Nanobody mutations against a PTS sugar transporter subunit IIB

The site on PTS sugar transporter subunit IIB from Secundilactobacillus posed a mixed chemical problem: a binder had to cover nonpolar side chains while accommodating nearby charges and exposed backbone.

Target sequence: MDIRLARIGSRLLPKQVASGWVKVTMPNRILIVSNRVVKDHLYQTLMLQSVPSGIEANVMTVKKMLAVYQDPRFDTFKPLLLTETAKDMAKLVKAALI

Starting nanobody: QVQLVESGGGLVQPGRSLRLSCAASGYRFRYNDLAWYRQAPGKQRELVASIDFFDDTDYADSVKGRFTISRDNGKNTVYLQMNSLKPEDTAVYYCNVINRPYWGQGTQVTVSS

Computed backbone of the complex, before any changes:
């Protein structure tokens, strides 16, 4: 998996990420890693409607992201990786994702 | 253009089985989260089963143990195996890509003696 950018932000997918940073980093997918947002289906739906055309997104727990990273089925992913908090990003960094 | 086509519905007796299929064109199911919904007359559409991009599945309590969602990414198709059908399962069934506005016409399932 070729992580194009890893970003921490309480808003997860702000307008700048959806339009500006995607153009610069040229990701093929947006991965949103948040144990909170996985449980908030309304927020998921509203947030994901702002994803640019031609890019897909997945929302998952921290635990699932660690499993996805190790699974060769996803080796072609070139994601923009988003977390809400530095604590969640630190879990991903500690597991050698970044 | 994205098209979703559900099939496999019909009229069956209680306790029988049906297998629904949903094939997509213009959209790739691989790496995306998929679901089956149903809508009975006069009711709101409800989630029946989901399968995420990692192949983890979830079910409404009313269908757990009777229904199984699966996918074949090579055929760009999602399935719903419905066993031990009850009259309460009578509805139009729709497949959907979760968080995307792609809906087909649905397939009617009628469970009646």
């Amino acid at each position: 998996m070729d992580i194009r950018l890893a970003r921490i932000g309480s808003r997860l997918l702000p307008k700048q990420v959806a339009s500006g940073w995607v153009k610069v980093t040229m990701p093929n997918r947006i991965l949103i890693v948040s144990n909170r947002v996985v449980k908030d289906h309304l927020y998921q739906t509203l947030m994901l409607q702002s994803v640019p055309s031609g890019i897909e997104a997945n929302v998952m727990t921290v635990k699932k992201m660690l499993a996805v990273y190790q699974d060769p089925r996803f080796d072609t992913f070139k994601p923009l990786l988003l977390t809400e908090t530095a604590k969640d990003m630190a879990k991903l960094v500690k597991a050698a994702l970044i | 253009q994205v098209q979703l086509v559900e099939s496999g519905g019909g009229l069956v007796q209680p306790g029988r089985s049906l297998r629904l299929s949903c094939a997509a064109s213009g959209y790739r199911f691989r790496y995306n989260d998929l679901a089956w919904y149903r809508q009975a007359p006069g009711k709101q559409r409800e989630l029946v089963a989901s399968i995420d991009f990692f192949d983890d599945t979830d079910y409404a309590d009313s269908v757990k143990g009777r229904f199984t969602i699966s996918r074949d990414n090579g055929k760009n198709t999602v399935y719903l195996q419905m066993n031990s059908l009850k009259p309460e399962d009578t509805a139009v069934y729709y497949c959907n890509v979760i968080n995307r506005p792609y809906w087909g016409q649905g397939t009617q399932v009628t469970v009646s003696s």

All structures and binding outcomes here came from computation, and none was measured. Numbering is sequential along each chain, without an antibody scheme. Each mutant was made from and compared with the reference, the best design at that point.

1. Tyr27Leu with Asp33Gly, applied to the starting nanobody, yielded a far looser predicted binder. Tyr27 in CDR1 had hydrogen-bonded to and rested against target Glu56, while Asp33 had grazed target Asn58. Neither replacement offered a hydrogen-bonding side chain, but the mutant could not be placed reliably, leaving the cause uncertain.

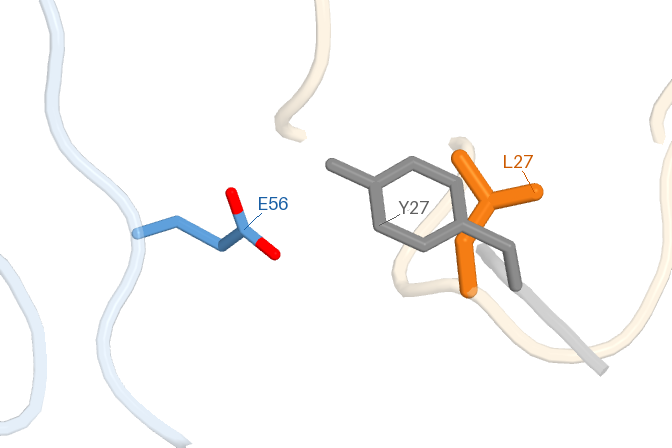
Tyr27Leu near target Glu56, with the mutant laid onto the earlier pose, the old side chain gray, the new one orange and the target blue. Only one of the repeated predictions is pictured each time, with dashes for its possible hydrogen bonds; the text counts only contacts that most of the models share.

2. Our model estimated that Phe54Met with Asn99His boosted binding. In CDR2, Met54 kept phenylalanine's packing on target Lys64, Val68 and Phe74 but left Ala67 and Asp71. In CDR3, His99 traded a hydrogen bond to target Thr45 for bonds to Glu56 and the Ala57 backbone, while staying against Leu48. Histidine can both donate and accept hydrogen bonds, which may have suited this strand, although neither mutation was tested alone. Both were carried forward.

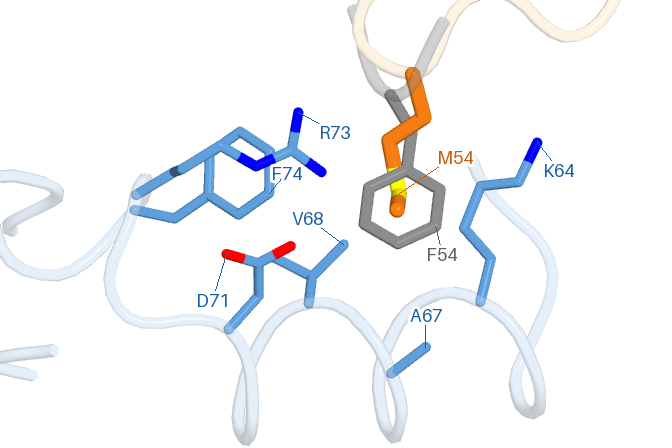
Phe54Met with target Lys64, Ala67, Val68, Asp71 and Phe74.

3. What Asp33Asn with Arg100Thr did to predicted binding, relative to the reference, was reduce it. Asn33 preserved the hydrogen bond to target Asn58. Arg100 in CDR3 had bonded to the backbone of target Pro52 and Ile55, whereas threonine made no lasting contact, probably for lack of reach.

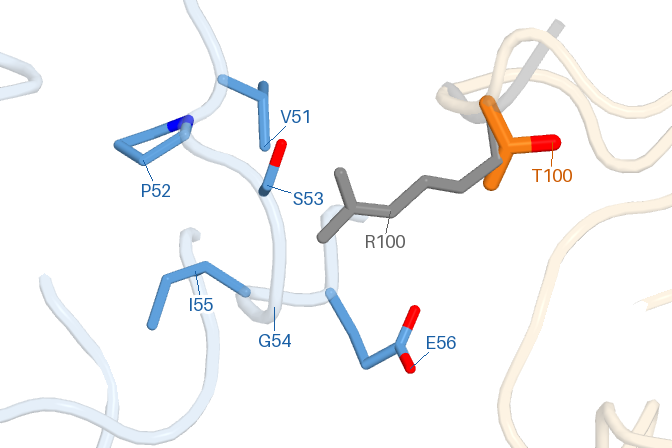
Arg100Thr beside the target stretch from Val51 to Glu56.

4. With Tyr31Arg and Asp33Tyr swapped in, the nanobody ended up a far weaker predicted binder. Tyr31 in CDR1 had lain against target Phe74 and Phe77, and Asp33 had bonded to target Asn58. No dependable pose emerged, so charge beside the aromatic rings and crowding at binder position 33 remained only possible explanations.

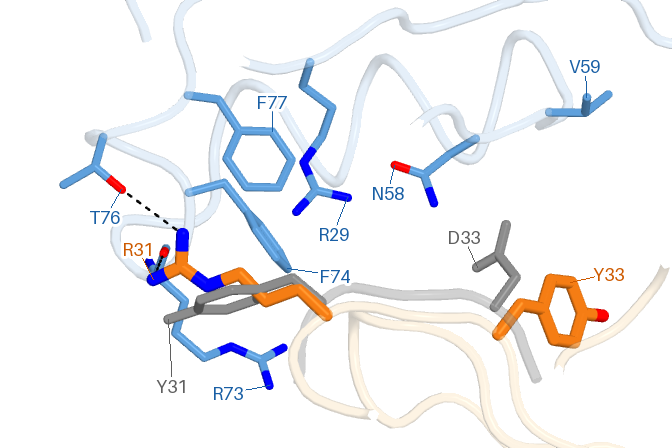
Tyr31Arg and Asp33Tyr with target Arg29, Asn58, Phe74 and Phe77.

5. Annotation for this mutant: Tyr31Val, Asp58Gly and Arg100Ser made it bind far worse in the model. The mutations removed the ring against target Phe74 and Phe77, a marginal contact with target His41, and the arginine that reached the target backbone. The complex was too uncertain for new contacts to be assigned.

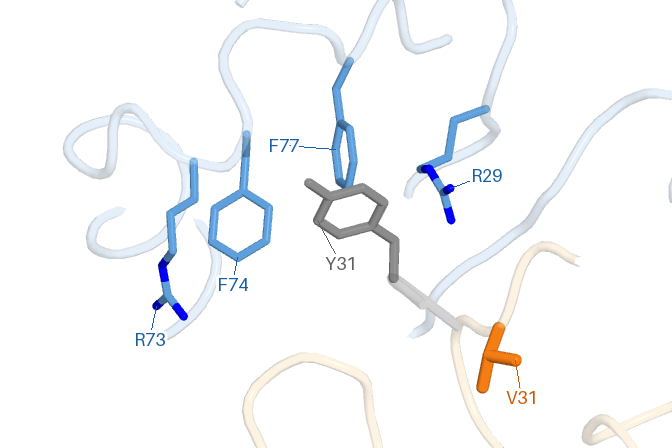
Tyr31Val, laid onto the earlier pose, with target Arg29, Arg73, Phe74 and Phe77.

6. Tyr27Lys, Tyr31Asp and Asn32Gly, applied to the reference, yielded a much looser computed binder. Lys27 formed a salt bridge with target Glu56, and Asp31 with target Arg29. However, binder position 31 left target Phe74 and Phe77, Gly32 lost asparagine's bond to target Arg29, and the pose shifted. The new charge pairs apparently could not compensate.

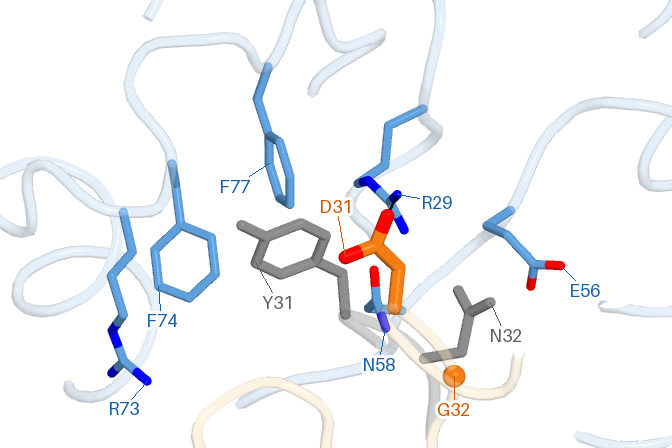
Tyr31Asp and Asn32Gly with target Arg29, Glu56, Phe74 and Phe77.

7. Our model estimated that Tyr31Met with His99Tyr diminished binding. Met31 still touched target Phe74 and Phe77, and Tyr99 reproduced histidine's contacts with target Leu48, Glu56 and Ala57. The contacts did not explain the decline.

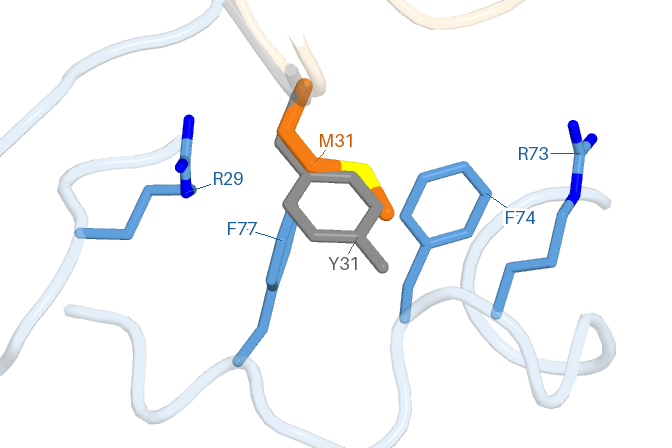
Tyr31Met with target Arg29, Arg73, Phe74 and Phe77.

8. What Ile98Phe, His99Val and Arg100Trp did to modelled binding was reduce it sharply. Ile98 had only brushed target Gln44 and Leu48, but its CDR3 neighbours had hydrogen-bonded to target Glu56 and nearby backbone. Making this segment more hydrophobic plausibly sacrificed those bonds, though no credible pose was available to show it.

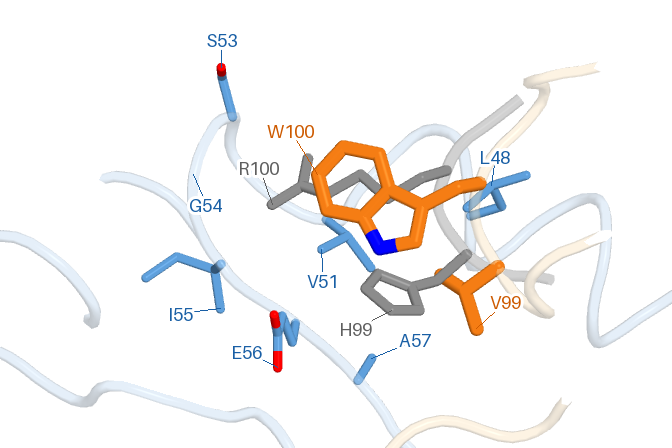
His99Val and Arg100Trp with target Leu48, Ile55, Glu56 and Ala57.

9. With Arg30Lys and Phe53Leu swapped in, the nanobody ended up a stronger predicted binder. Neither residue at binder position 30 held a steady contact. In CDR2, Leu53 retained packing on target Met60, Val68 and Phe74 and exchanged Asn58 for Phe77. Branched leucine may have fitted this nonpolar patch better than a flat ring, although its effect was not isolated. Both mutations entered the reference.

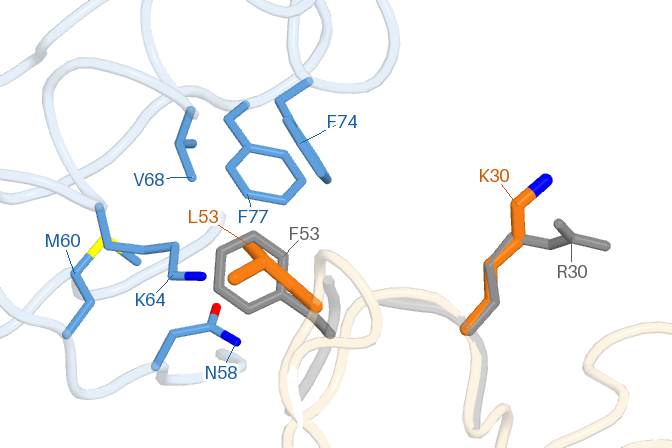
Phe53Leu and Arg30Lys with target Asn58, Met60, Val68, Phe74 and Phe77.

10. Annotation for this mutant: Tyr27Leu with Arg100Pro left predicted binding about the same. Leu27 lost the hydrogen bond to target Glu56, and Pro100 leaned on that glutamate instead of bonding to target backbone. New packing elsewhere, including binder His99 on target Val51, may have offset the losses. The reference stood.

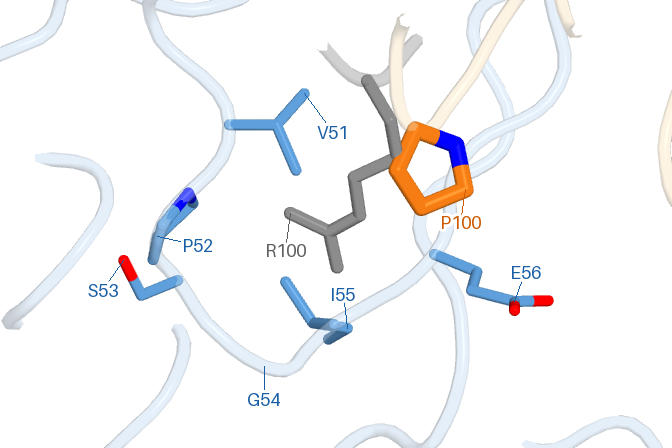
Arg100Pro beside the target stretch from Val51 to Glu56.

11. Tyr31Phe with Arg100Lys yielded a binder computed to be roughly equivalent to the reference. Phe31 kept the ring packing but, lacking a hydroxyl, lost the bond to the backbone of target Arg73. Lys100 still reached target backbone, now at Ser53 and Ile55, and paired with Glu56. These conservative mutations were not carried forward.

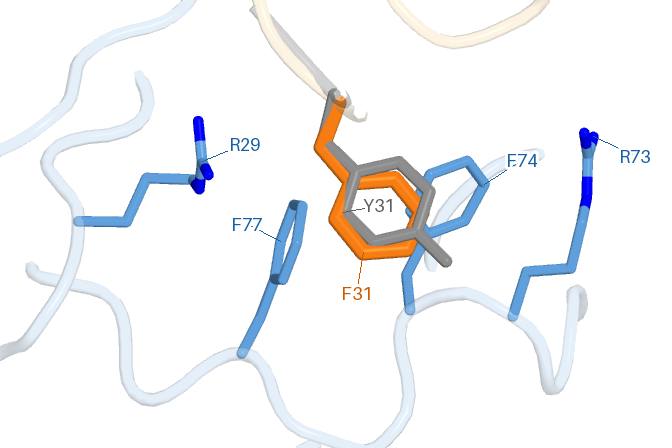
Tyr31Phe with target Arg29, Arg73, Phe74 and Phe77.

12. Our model estimated that Lys30Gln, Tyr31Asp and Asn32His greatly diminished binding. Gln30 only skimmed the target, and His32 replaced a bond to target Arg29 with packing on Glu56. Asp31 kept contact with target Phe77 but lost Arg73 and Phe74. As in mutant 6, a short carboxylate seemed a poor cover for aromatic surface.

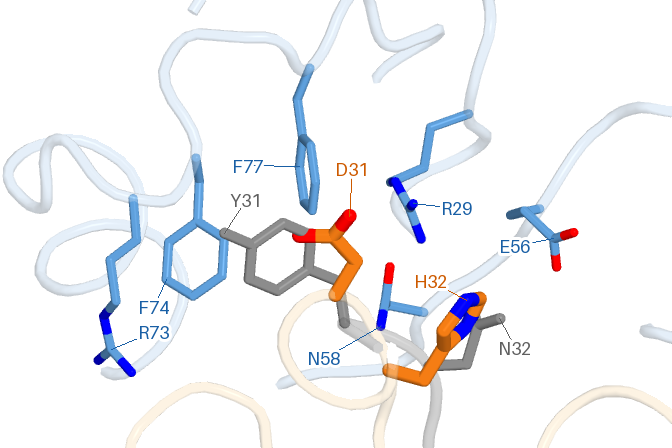
Tyr31Asp and Asn32His with target Arg29, Glu56, Phe74 and Phe77.

13. What Asp52Trp with His99Lys did to predicted binding was reduce it severely. In CDR2, Trp52 gave up aspartate's salt bridge to target Lys64. Lys99 left target Glu56 and Ala57 to lie along the helix bearing His41, Gln44, Thr45 and Leu48. Either loss of polar pairing could have been responsible.

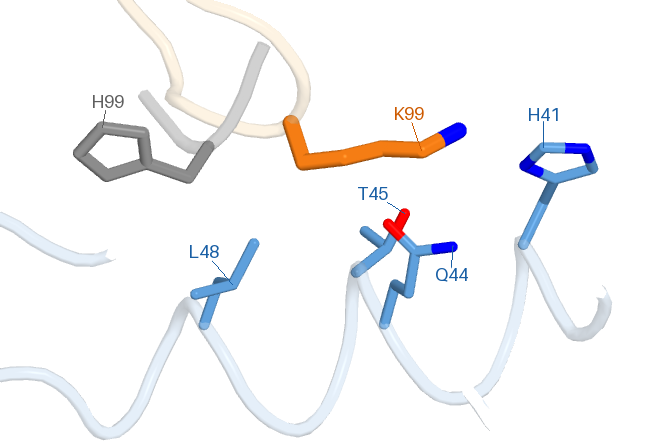
His99Lys, with the old binder laid onto the new pose, near target His41, Gln44, Thr45 and Leu48.

14. With Arg28Thr, Tyr31Phe and Pro101Gly swapped in, the nanobody ended up a stronger binder in the model. Position 28 made no steady contact before or after. Phe31 stayed on target Phe74 and Phe77 but lost bonds to Arg29 and Arg73. Gly101 newly grazed target Thr45, while binder Ile98 and framework Tyr37 gained contacts with target His41. Removing proline may have let CDR3 settle against that helix, but the credit could not be divided. All three mutations were kept.

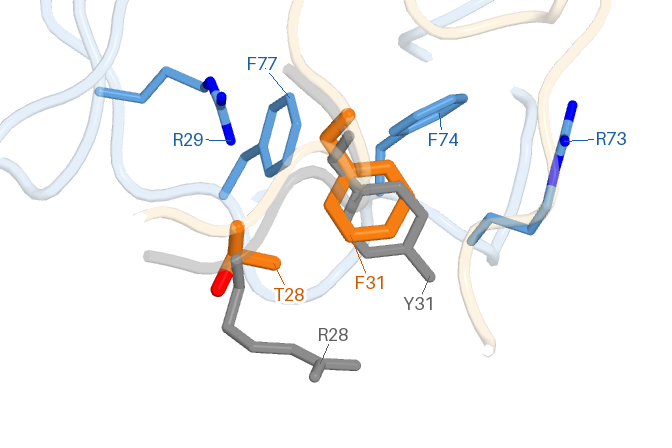
Tyr31Phe and Arg28Thr with target Arg29, Arg73, Phe74 and Phe77.

15. Annotation for this mutant: Phe31Arg, Met54Phe and His99Asn made its expected binding far worse. Arg31 still lay on target Phe74 and Phe77 and added hydrogen bonds, and Phe54 kept methionine's partners. Asn99 lost target Glu56, while binder Tyr37 and Ile98 lost target His41. Those losses, or the cost of partly burying arginine, may have outweighed the new bonds.

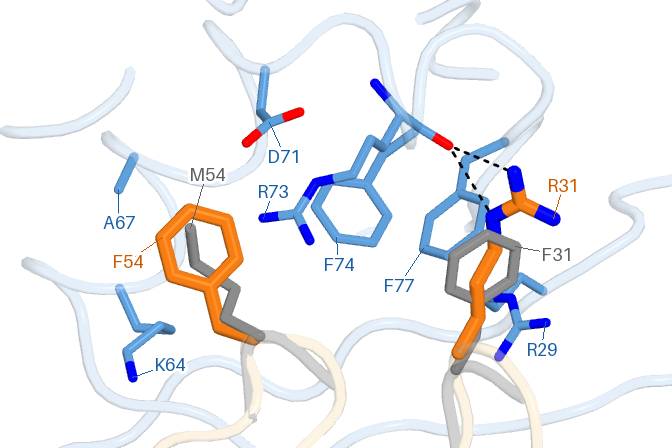
Met54Phe and Phe31Arg with target Arg29, Lys64, Asp71, Phe74 and Phe77.

16. Ile98Met with Arg100Asn, applied to the reference, yielded a looser predicted binder. Ile98 had packed against target His41 and Gln44 and bonded through its backbone to Thr45, whereas Met98 made only glancing contact. Asn100 offered a hydrogen bond to target Glu56 in place of arginine's salt bridge and bonds to the target backbone. CDR3 appeared to lose its hold on both helix and loop.

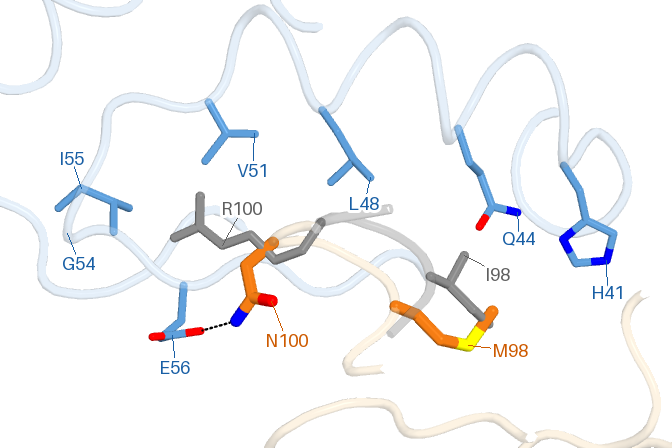
Arg100Asn and Ile98Met with target His41, Gln44, Val51, Ile55 and Glu56.

The best design was mutant 14, predicted to bind far better than the start, with a confidently modelled interface. It carried Arg28Thr, Arg30Lys, Tyr31Phe, Phe53Leu, Phe54Met, Asn99His and Pro101Gly.

Final sequence: QVQLVESGGGLVQPGRSLRLSCAASGYTFKFNDLAWYRQAPGKQRELVASIDLMDDTDYADSVKGRFTISRDNGKNTVYLQMNSLKPEDTAVYYCNVIHRGYWGQGTQVTVSS

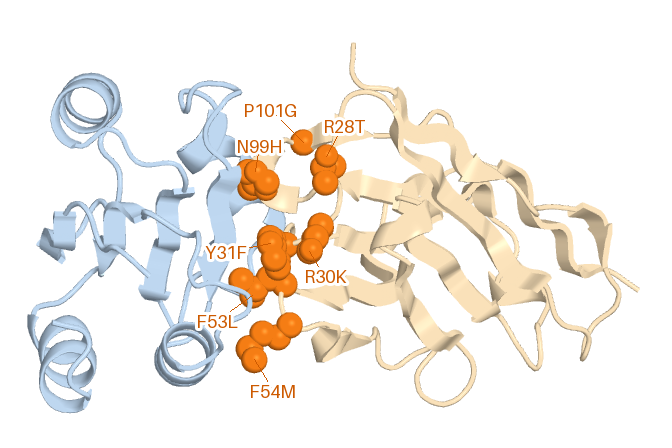
The final complex, with the target pale blue, the binder pale orange and side chains that differ from the start as orange spheres.

The predictions favored nonpolar cover for target Met60, Val68, Phe74 and Phe77: phenylalanine or tyrosine at binder position 31, leucine at 53 and methionine at 54. Around that patch, the favored design kept binder Asp52 and Asp56 paired with target Lys64, and binder Asn32 and Asp33 bonded to target Arg29 and Asn58, respectively. In CDR3, the predictions favored Ile98 against the target helix, His99 bonded to target Glu56 and Ala57, and a long cation at position 100 reaching the target backbone, although proline was tolerated there alongside Tyr27Leu. They disfavored mutants that put charge at binder position 31, replaced His99 or Asp52, or placed a short polar residue at 100. Because mutations always came in groups, each preference remained an inference.